Nanobody replacements against an RNase P protein

The target is the ribonuclease P protein component from Alphaproteobacteria.

Target sequence: MTRRADFLAANRGLRAPMPGFVLLVRDRHDGDSMPRLGITVTKKIGGAVVRNRMKRRFRMLAAELLPTEGFEGADHVLIGRQGGIERDYQALRGELSRALRKIGGRRGKPSPEVSQPDPQR

Starting nanobody, numbered sequentially along the chain: QVQLQESGGGLVQPGGSLRLSCAASGFTPNIYLYYWVRQAPEKGLEWVSTIMLDESSTYYKESVKGRFTVSRDNAKNTLYLQMNSLKPEDAAQYYCATWKEKSRIFRLSYRGQGTQVTVSS

Predicted complex (target, then binder):
């Protein structure tokens, strides 16, 4: 997720906020089954050392969980939150797994694609 | 781009050891990490371990901690998974894979055909 358009497209997907991050997931519908990952850690989180550490930890979490719990053909974005700066790694891992399960449950609900609320389409 | 080939699988008795190899060709400086996943017949993929580029950051599925060790030989562009104290539950097709970073997007690199580990009771 390196362009504003890609980030905005991900924001039209499903969201699962957690204490250390927000997970966004959006299906790409591009025929590529591989999951993709974007990480957003803004300057409000802290200085470069703090942000780079958070990005590294998020990449590690995603590398552990997305190959098996991520959604095929979807973009996944982790947006850092202040609560994640010094949060225990095992806690973050449990929260990402829960966030993925929550989004998986919503994707499985029997509702029309076009009728789901979307603040902006 | 990066191509990965797994090898080193085979048949062992419970309690035995195997060392899996993952040879990388087309190596690029944008590889962020490598990981191992496995798949037993009629089951989904299961994450096993991850190693970040610096080799000082390794992570393991709880059920394999203390028994499996992931490592990398940078000179040979080869990732290893040392598996000790093997159990019947470890029997699976094992795959290695990478995440590459390009413009702050991480993509799962295509993995090879895998290597089979069989643990006979």

Every structure and binding change here is a computational prediction, not an observation.

Let's talk about Y32F/Y59F/R104Q. This first trial is predicted to hurt binding relative to the starting design, our baseline. There, binder Tyr32 and Tyr59 rest against Arg59 and Met60, respectively, on a target helix, while binder Arg104 grazes a target strand. The replacements remove the hydroxyls and a positive charge, but the variant cannot be placed reliably on the target, so we cannot say which loss matters.

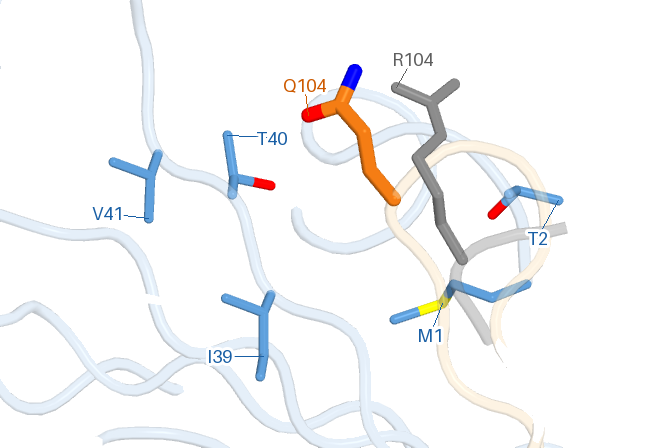
R104Q is shown with target Ile39, Thr40 and Val41, with the old side chain gray, the new one orange and target residues blue. The close-ups each come from a single predicted structure, whose polar contacts are dashed; the discussion ignores those that don't recur across predictions.

Basically, L33H/K102V/F106L pushes predicted binding downward. In the baseline, CDR1 Leu33 covers target Ala63, and CDR3 Phe106 lies against target Leu37 and Arg59, its backbone hydrogen-bonded to that leucine. Binder Lys102 has no lasting partner. A polar histidine and a smaller leucine might weaken the packing, but no trustworthy arrangement emerges to check this.

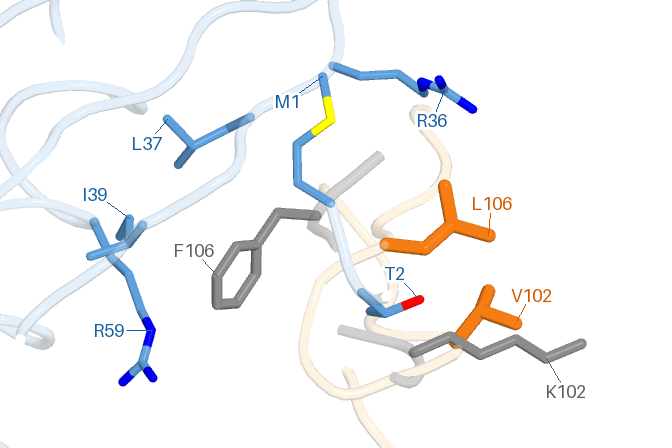
F106L and K102V are overlaid on the earlier design's pose, with target Arg36, Leu37 and Arg59.

Next we assess T50I/E101W/I105L; this variant is predicted to bind less strongly than the baseline. Beforehand, CDR2 Thr50 touches target Met60, while in CDR3, Glu101 is free of the target and Ile105 only brushes its strand. The more hydrophobic variant has no dependable placement, leaving the cause open.

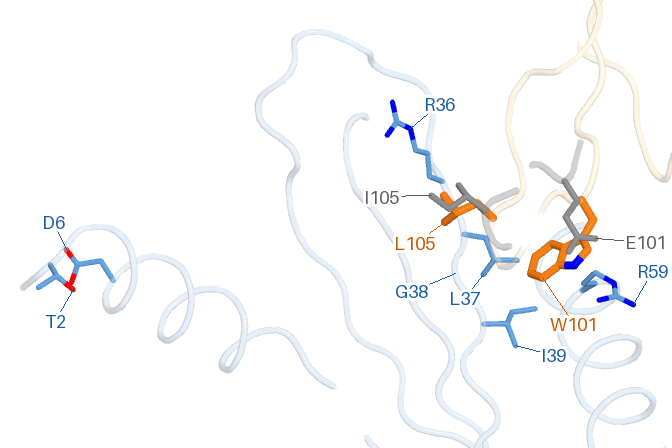
I105L and E101W appear with target Arg36, Leu37, Gly38 and Arg59.

Let's talk about W99A/I105F/S109N. It leaves predicted binding about the same. In CDR3, Ala99 gives up the tryptophan's contacts with target Leu37, Ala63 and Leu66. Meanwhile, binder Phe105 spreads across target strand residues Arg36, Leu37, Gly38, Asp75 and Val77, and binder Asn109 meets target Pro35 as binder Leu108 leaves it. Gains may be cancelling losses, and we keep the starting design.

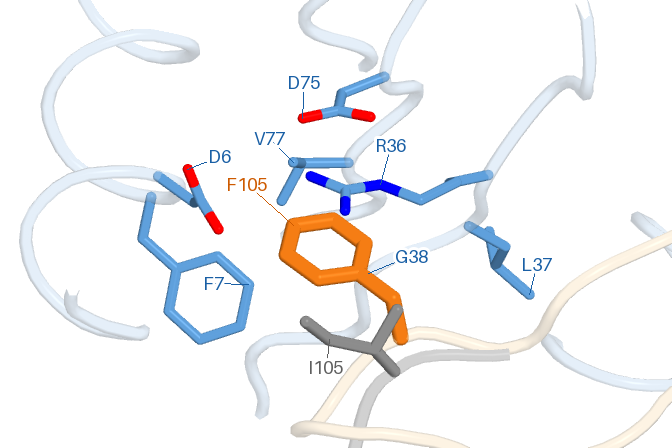
I105F appears with target Arg36, Leu37, Gly38, Asp75 and Val77.

Basically, Y32P/F106Y/Y110H sends computed binding downward. Proline removes the CDR1 ring that lay on target Arg59 and restricts the backbone, histidine replaces the CDR3 tyrosine on target Met34, and binder position 106 gains a hydroxyl. The new complex is too uncertain to single out any replacement.

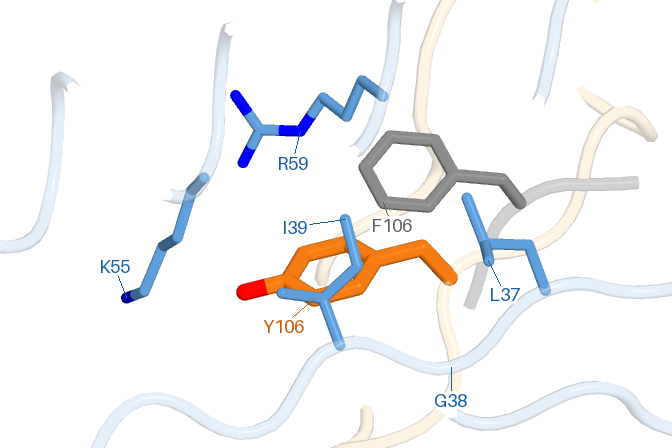
F106Y is shown with target Leu37, Ile39, Lys55 and Arg59.

Now we assess Y32D/K102E/F106Y; the variant is predicted to bind more strongly than the baseline, and takes its place. Where tyrosine simply leaned on target Arg59, binder Asp32 forms a salt bridge with it. Binder Tyr106 preserves the phenylalanine's packing and backbone bond, and binder Glu102, like the lysine, finds no steady partner. Binder Met52 also reaches target Arg59, and binder Arg107 reaches target Met34. The charge pair is a plausible source of the gain, although the replacements arrive together.

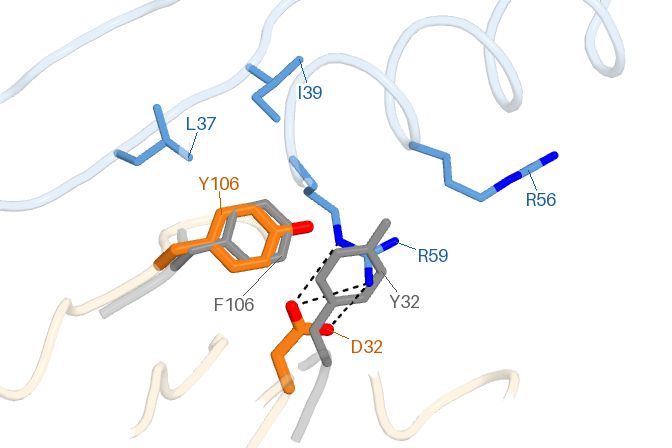
F106Y and Y32D appear with target Leu37, Ile39, Arg56 and Arg59.

Let's talk about M52F/W99L/I105F. It helps predicted binding greatly and becomes the baseline. In CDR2, Phe52 keeps the methionine's contacts with target Arg59 and Met60 and adds target Arg56; a flat ring suits both methionine and the long side chain of arginine. In CDR3, Phe105 trades the isoleucine's contacts with target Arg3 and Phe7 for target Leu37, Gly38 and Asp75, staying on target Arg36. Binder Leu99 touches target Arg59 instead of the tryptophan's hydrophobic patch. Binder Arg107 also pairs with the target's own Asp32, and binder Leu108 meets target Pro67. Both new rings may contribute, though Phe105 brought no net gain earlier alongside W99A/S109N.

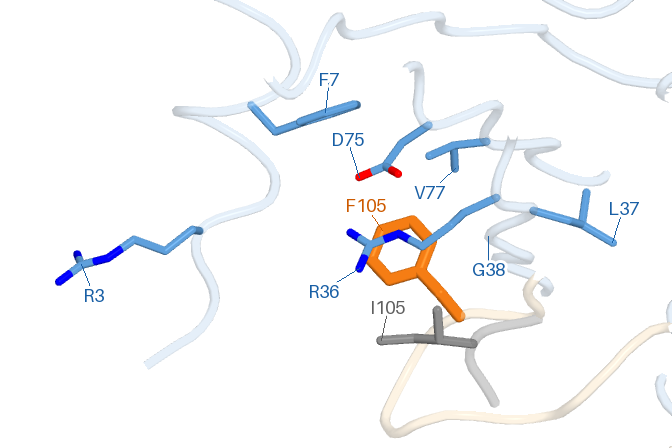
I105F is shown with target Arg3, Phe7, Arg36, Leu37, Gly38 and Asp75.

Basically, S103G/S109D pushes predicted binding upward, and we carry both CDR3 replacements into the baseline. Their own contacts do not explain it: position 103 stays off the target, and position 109 still only skims target Met34. Binder Leu108 does gain contact with target Arg36. Perhaps glycine lets the loop settle differently, or the negative charge suits this arginine-rich target.

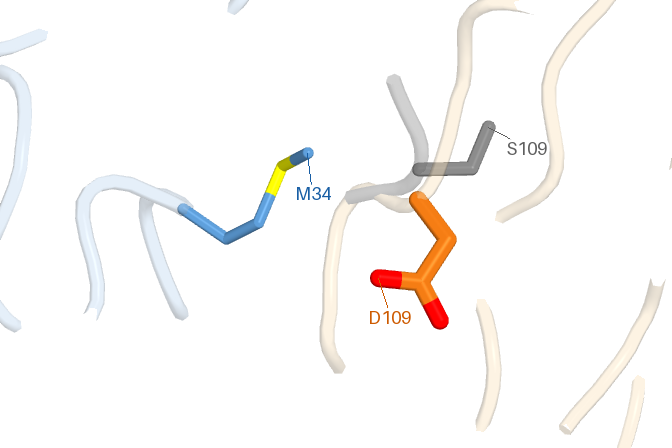
S109D appears with target Met34.

We next assess Y34M/E55D/R104D; the variant is expected to bind about as strongly as the baseline, which stays. CDR2 Asp55 makes a salt bridge to target Arg56 that the glutamate lacked, and CDR3 position 104 goes from grazing the target strand to a backbone hydrogen bond and packing with target Arg4. Binder position 34 remains out of contact, while binder Phe52 loses target Arg59. New polar contacts, then, need not add up to an improvement.

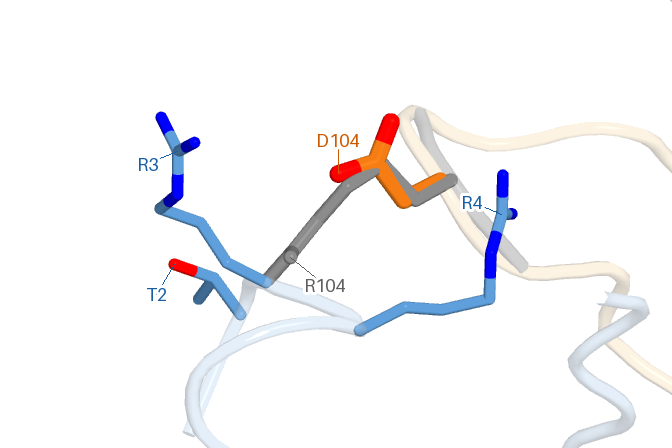
R104D appears with target Thr2, Arg3 and Arg4.

Let's talk about S57E/Y59F/Y106E. It hurts modelled binding. Binder Glu57 turns the serine's hydrogen bond with target Arg56 into a salt bridge, and binder Phe59 stays on target Met60. Binder Glu106 keeps its backbone bond and pairs with target Arg59, and binder Glu102 pairs with target Arg36. But the ring on target Leu37 is gone, and binder Asp32, Leu33 and Phe52 each lose some packing on the helix. Apparently the added salt bridges cannot repay the lost fit.

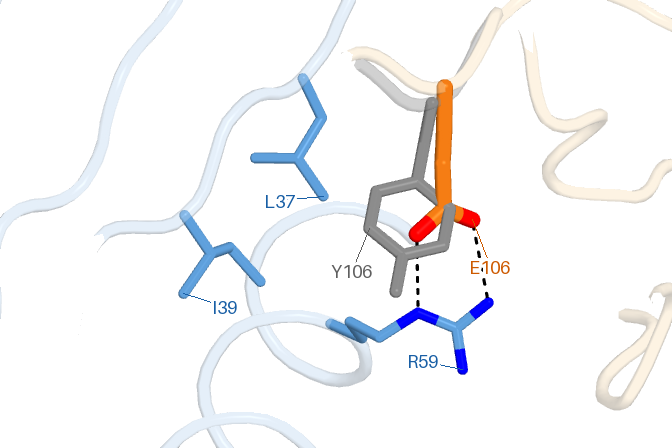
Y106E is shown with target Leu37, Ile39 and Arg59.

Basically, F52E/Y106T drives predicted binding sharply downward. Binder Glu52 forms a salt bridge with target Arg56 but abandons target Arg59 and Met60. Binder Thr106 retains only the backbone bond. Binder Asp54 and Ser57 also lose their links to target Arg56, and binder Leu33 leaves target Ala63. The likely lesson is that these polar side chains cannot cover the surface the rings did.

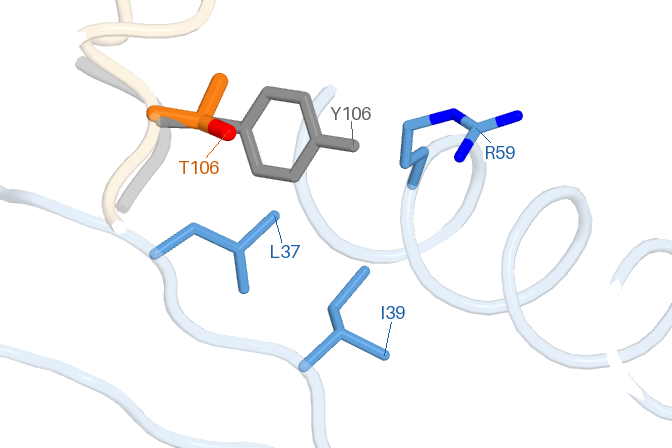
Y106T appears with target Leu37, Ile39 and Arg59.

Now we assess F52M/L99M/R104G; its computed binding roughly matches the baseline, so it is not adopted. Binder Met52 holds target Arg56 and Met60 but loses target Arg59. Binder Met99 keeps the leucine's contact with that arginine and extends to target Leu37, Ala62 and Ala63, while binder Gly104 drops a marginal contact. Elsewhere, binder Tyr35 leaves target Ala63, and binder Leu108 loses its backbone bond to target Pro35. Fuller packing at position 99 may offset these losses.

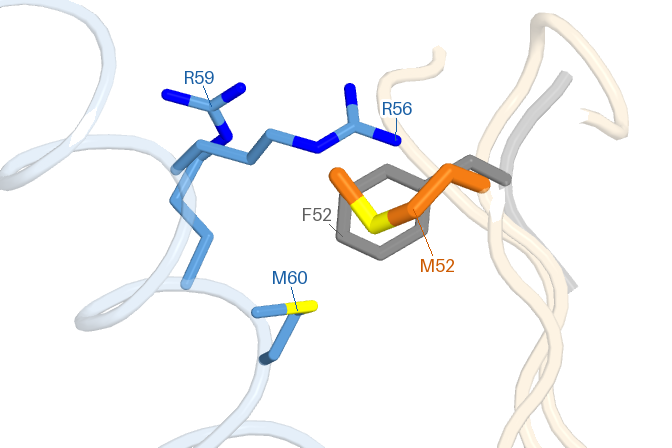
F52M is shown with target Arg56, Arg59 and Met60.

Let's talk about E55D/S57P/R104D. It hardly changes predicted binding, and the baseline stands. Binder Pro57 loses the serine's hydrogen bond to target Arg56, binder Asp55 finds no partner this time, and binder Asp104 again makes a backbone hydrogen bond with target Arg4. Either the serine's bond is dispensable or the other changes compensate.

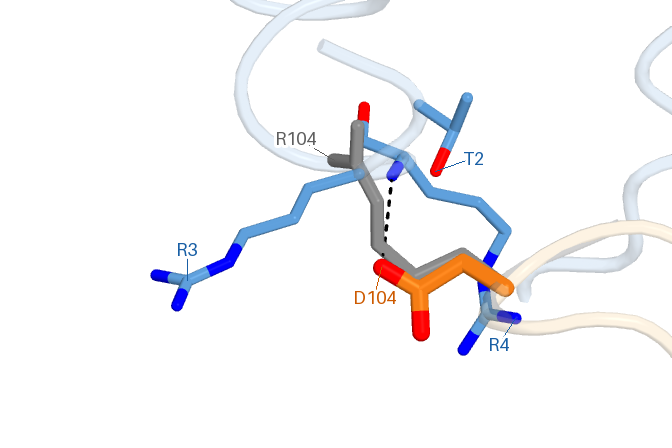
R104D is shown with target Thr2, Arg3 and Arg4.

Basically, Y59E/Y106N/R107E pushes expected binding far downward. Binder Glu59 still touches target Met60, but binder Asn106 keeps only the backbone bond. Binder Glu107 stays on target Met34 while losing target Arg36 and the salt bridge to target Asp32, which it may now repel. Binder Leu33, Phe52 and Asp54 lose helix contacts too, and new packing by binder Thr50 and Leu108 evidently falls short. Even on a basic target, the value of an acid seems to depend on its neighbours.

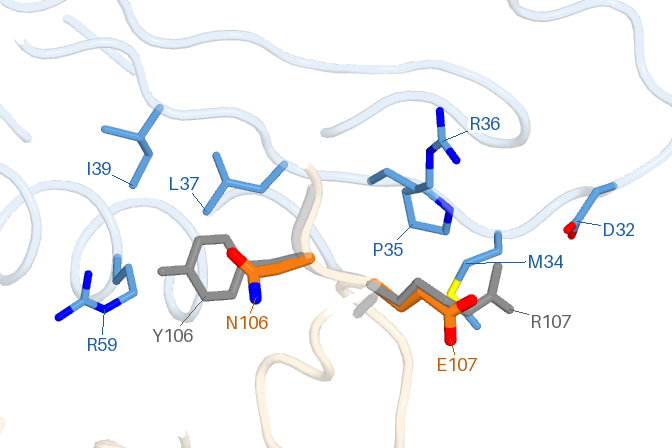
Y106N and R107E appear with target Asp32, Met34, Arg36, Leu37 and Arg59.

We assess L33W/F52E/F105H; the variant is predicted to bind far less strongly than the baseline. A bulky tryptophan replaces binder Leu33 against target Arg59 and Ala63, an acid replaces binder Phe52 on the helix, and a more polar ring replaces binder Phe105 on the strands. Crowding and lost hydrophobic contact are reasonable guesses, but the variant yields no reliable complex to inspect.

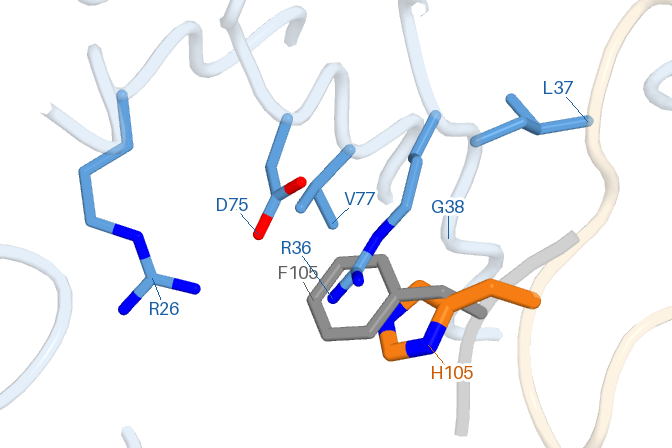
F105H is shown with target Arg36, Leu37, Gly38 and Asp75.

The best design overall comes from the eighth trial and carries Y32D/M52F/W99L/K102E/S103G/I105F/F106Y/S109D. It is predicted to bind far better than the start, with a confidently modelled interface.

Final sequence: QVQLQESGGGLVQPGGSLRLSCAASGFTPNIDLYYWVRQAPEKGLEWVSTIFLDESSTYYKESVKGRFTVSRDNAKNTLYLQMNSLKPEDAAQYYCATLKEEGRFYRLDYRGQGTQVTVSS

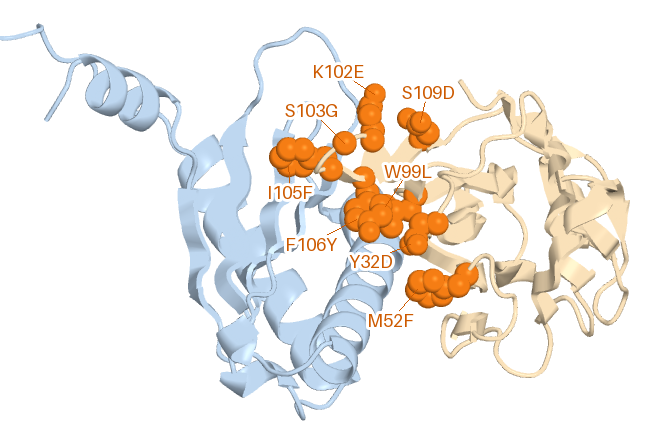
The whole final complex shows the target in pale blue and the binder in pale orange, with side chains changed from the start as orange spheres.

So what does this target want? Along its helix, the predictions favor an acid at binder position 32 to meet target Arg59, and a hydrophobic side chain at binder position 52, phenylalanine in the best design, over target Arg56, Arg59 and Met60. Binder Leu33, Tyr35 and Tyr59 add packing, and binder Asp54 pairs with target Arg56. Binder position 99 appears to accept several nonpolar side chains.

Along the target's strands and neighbouring loop, the predictions favor phenylalanine at binder position 105, an aromatic ring at 106, and arginine at 107 facing target Asp32. Backbone hydrogen bonds from binder Tyr106 and Leu108 to target Leu37 and Pro35 hold that stretch in register.

The predictions disfavor combinations that put glutamate at binder position 52, remove the ring at 106, or reverse the charge at 107. They favor adding a salt bridge where the surrounding packing survives.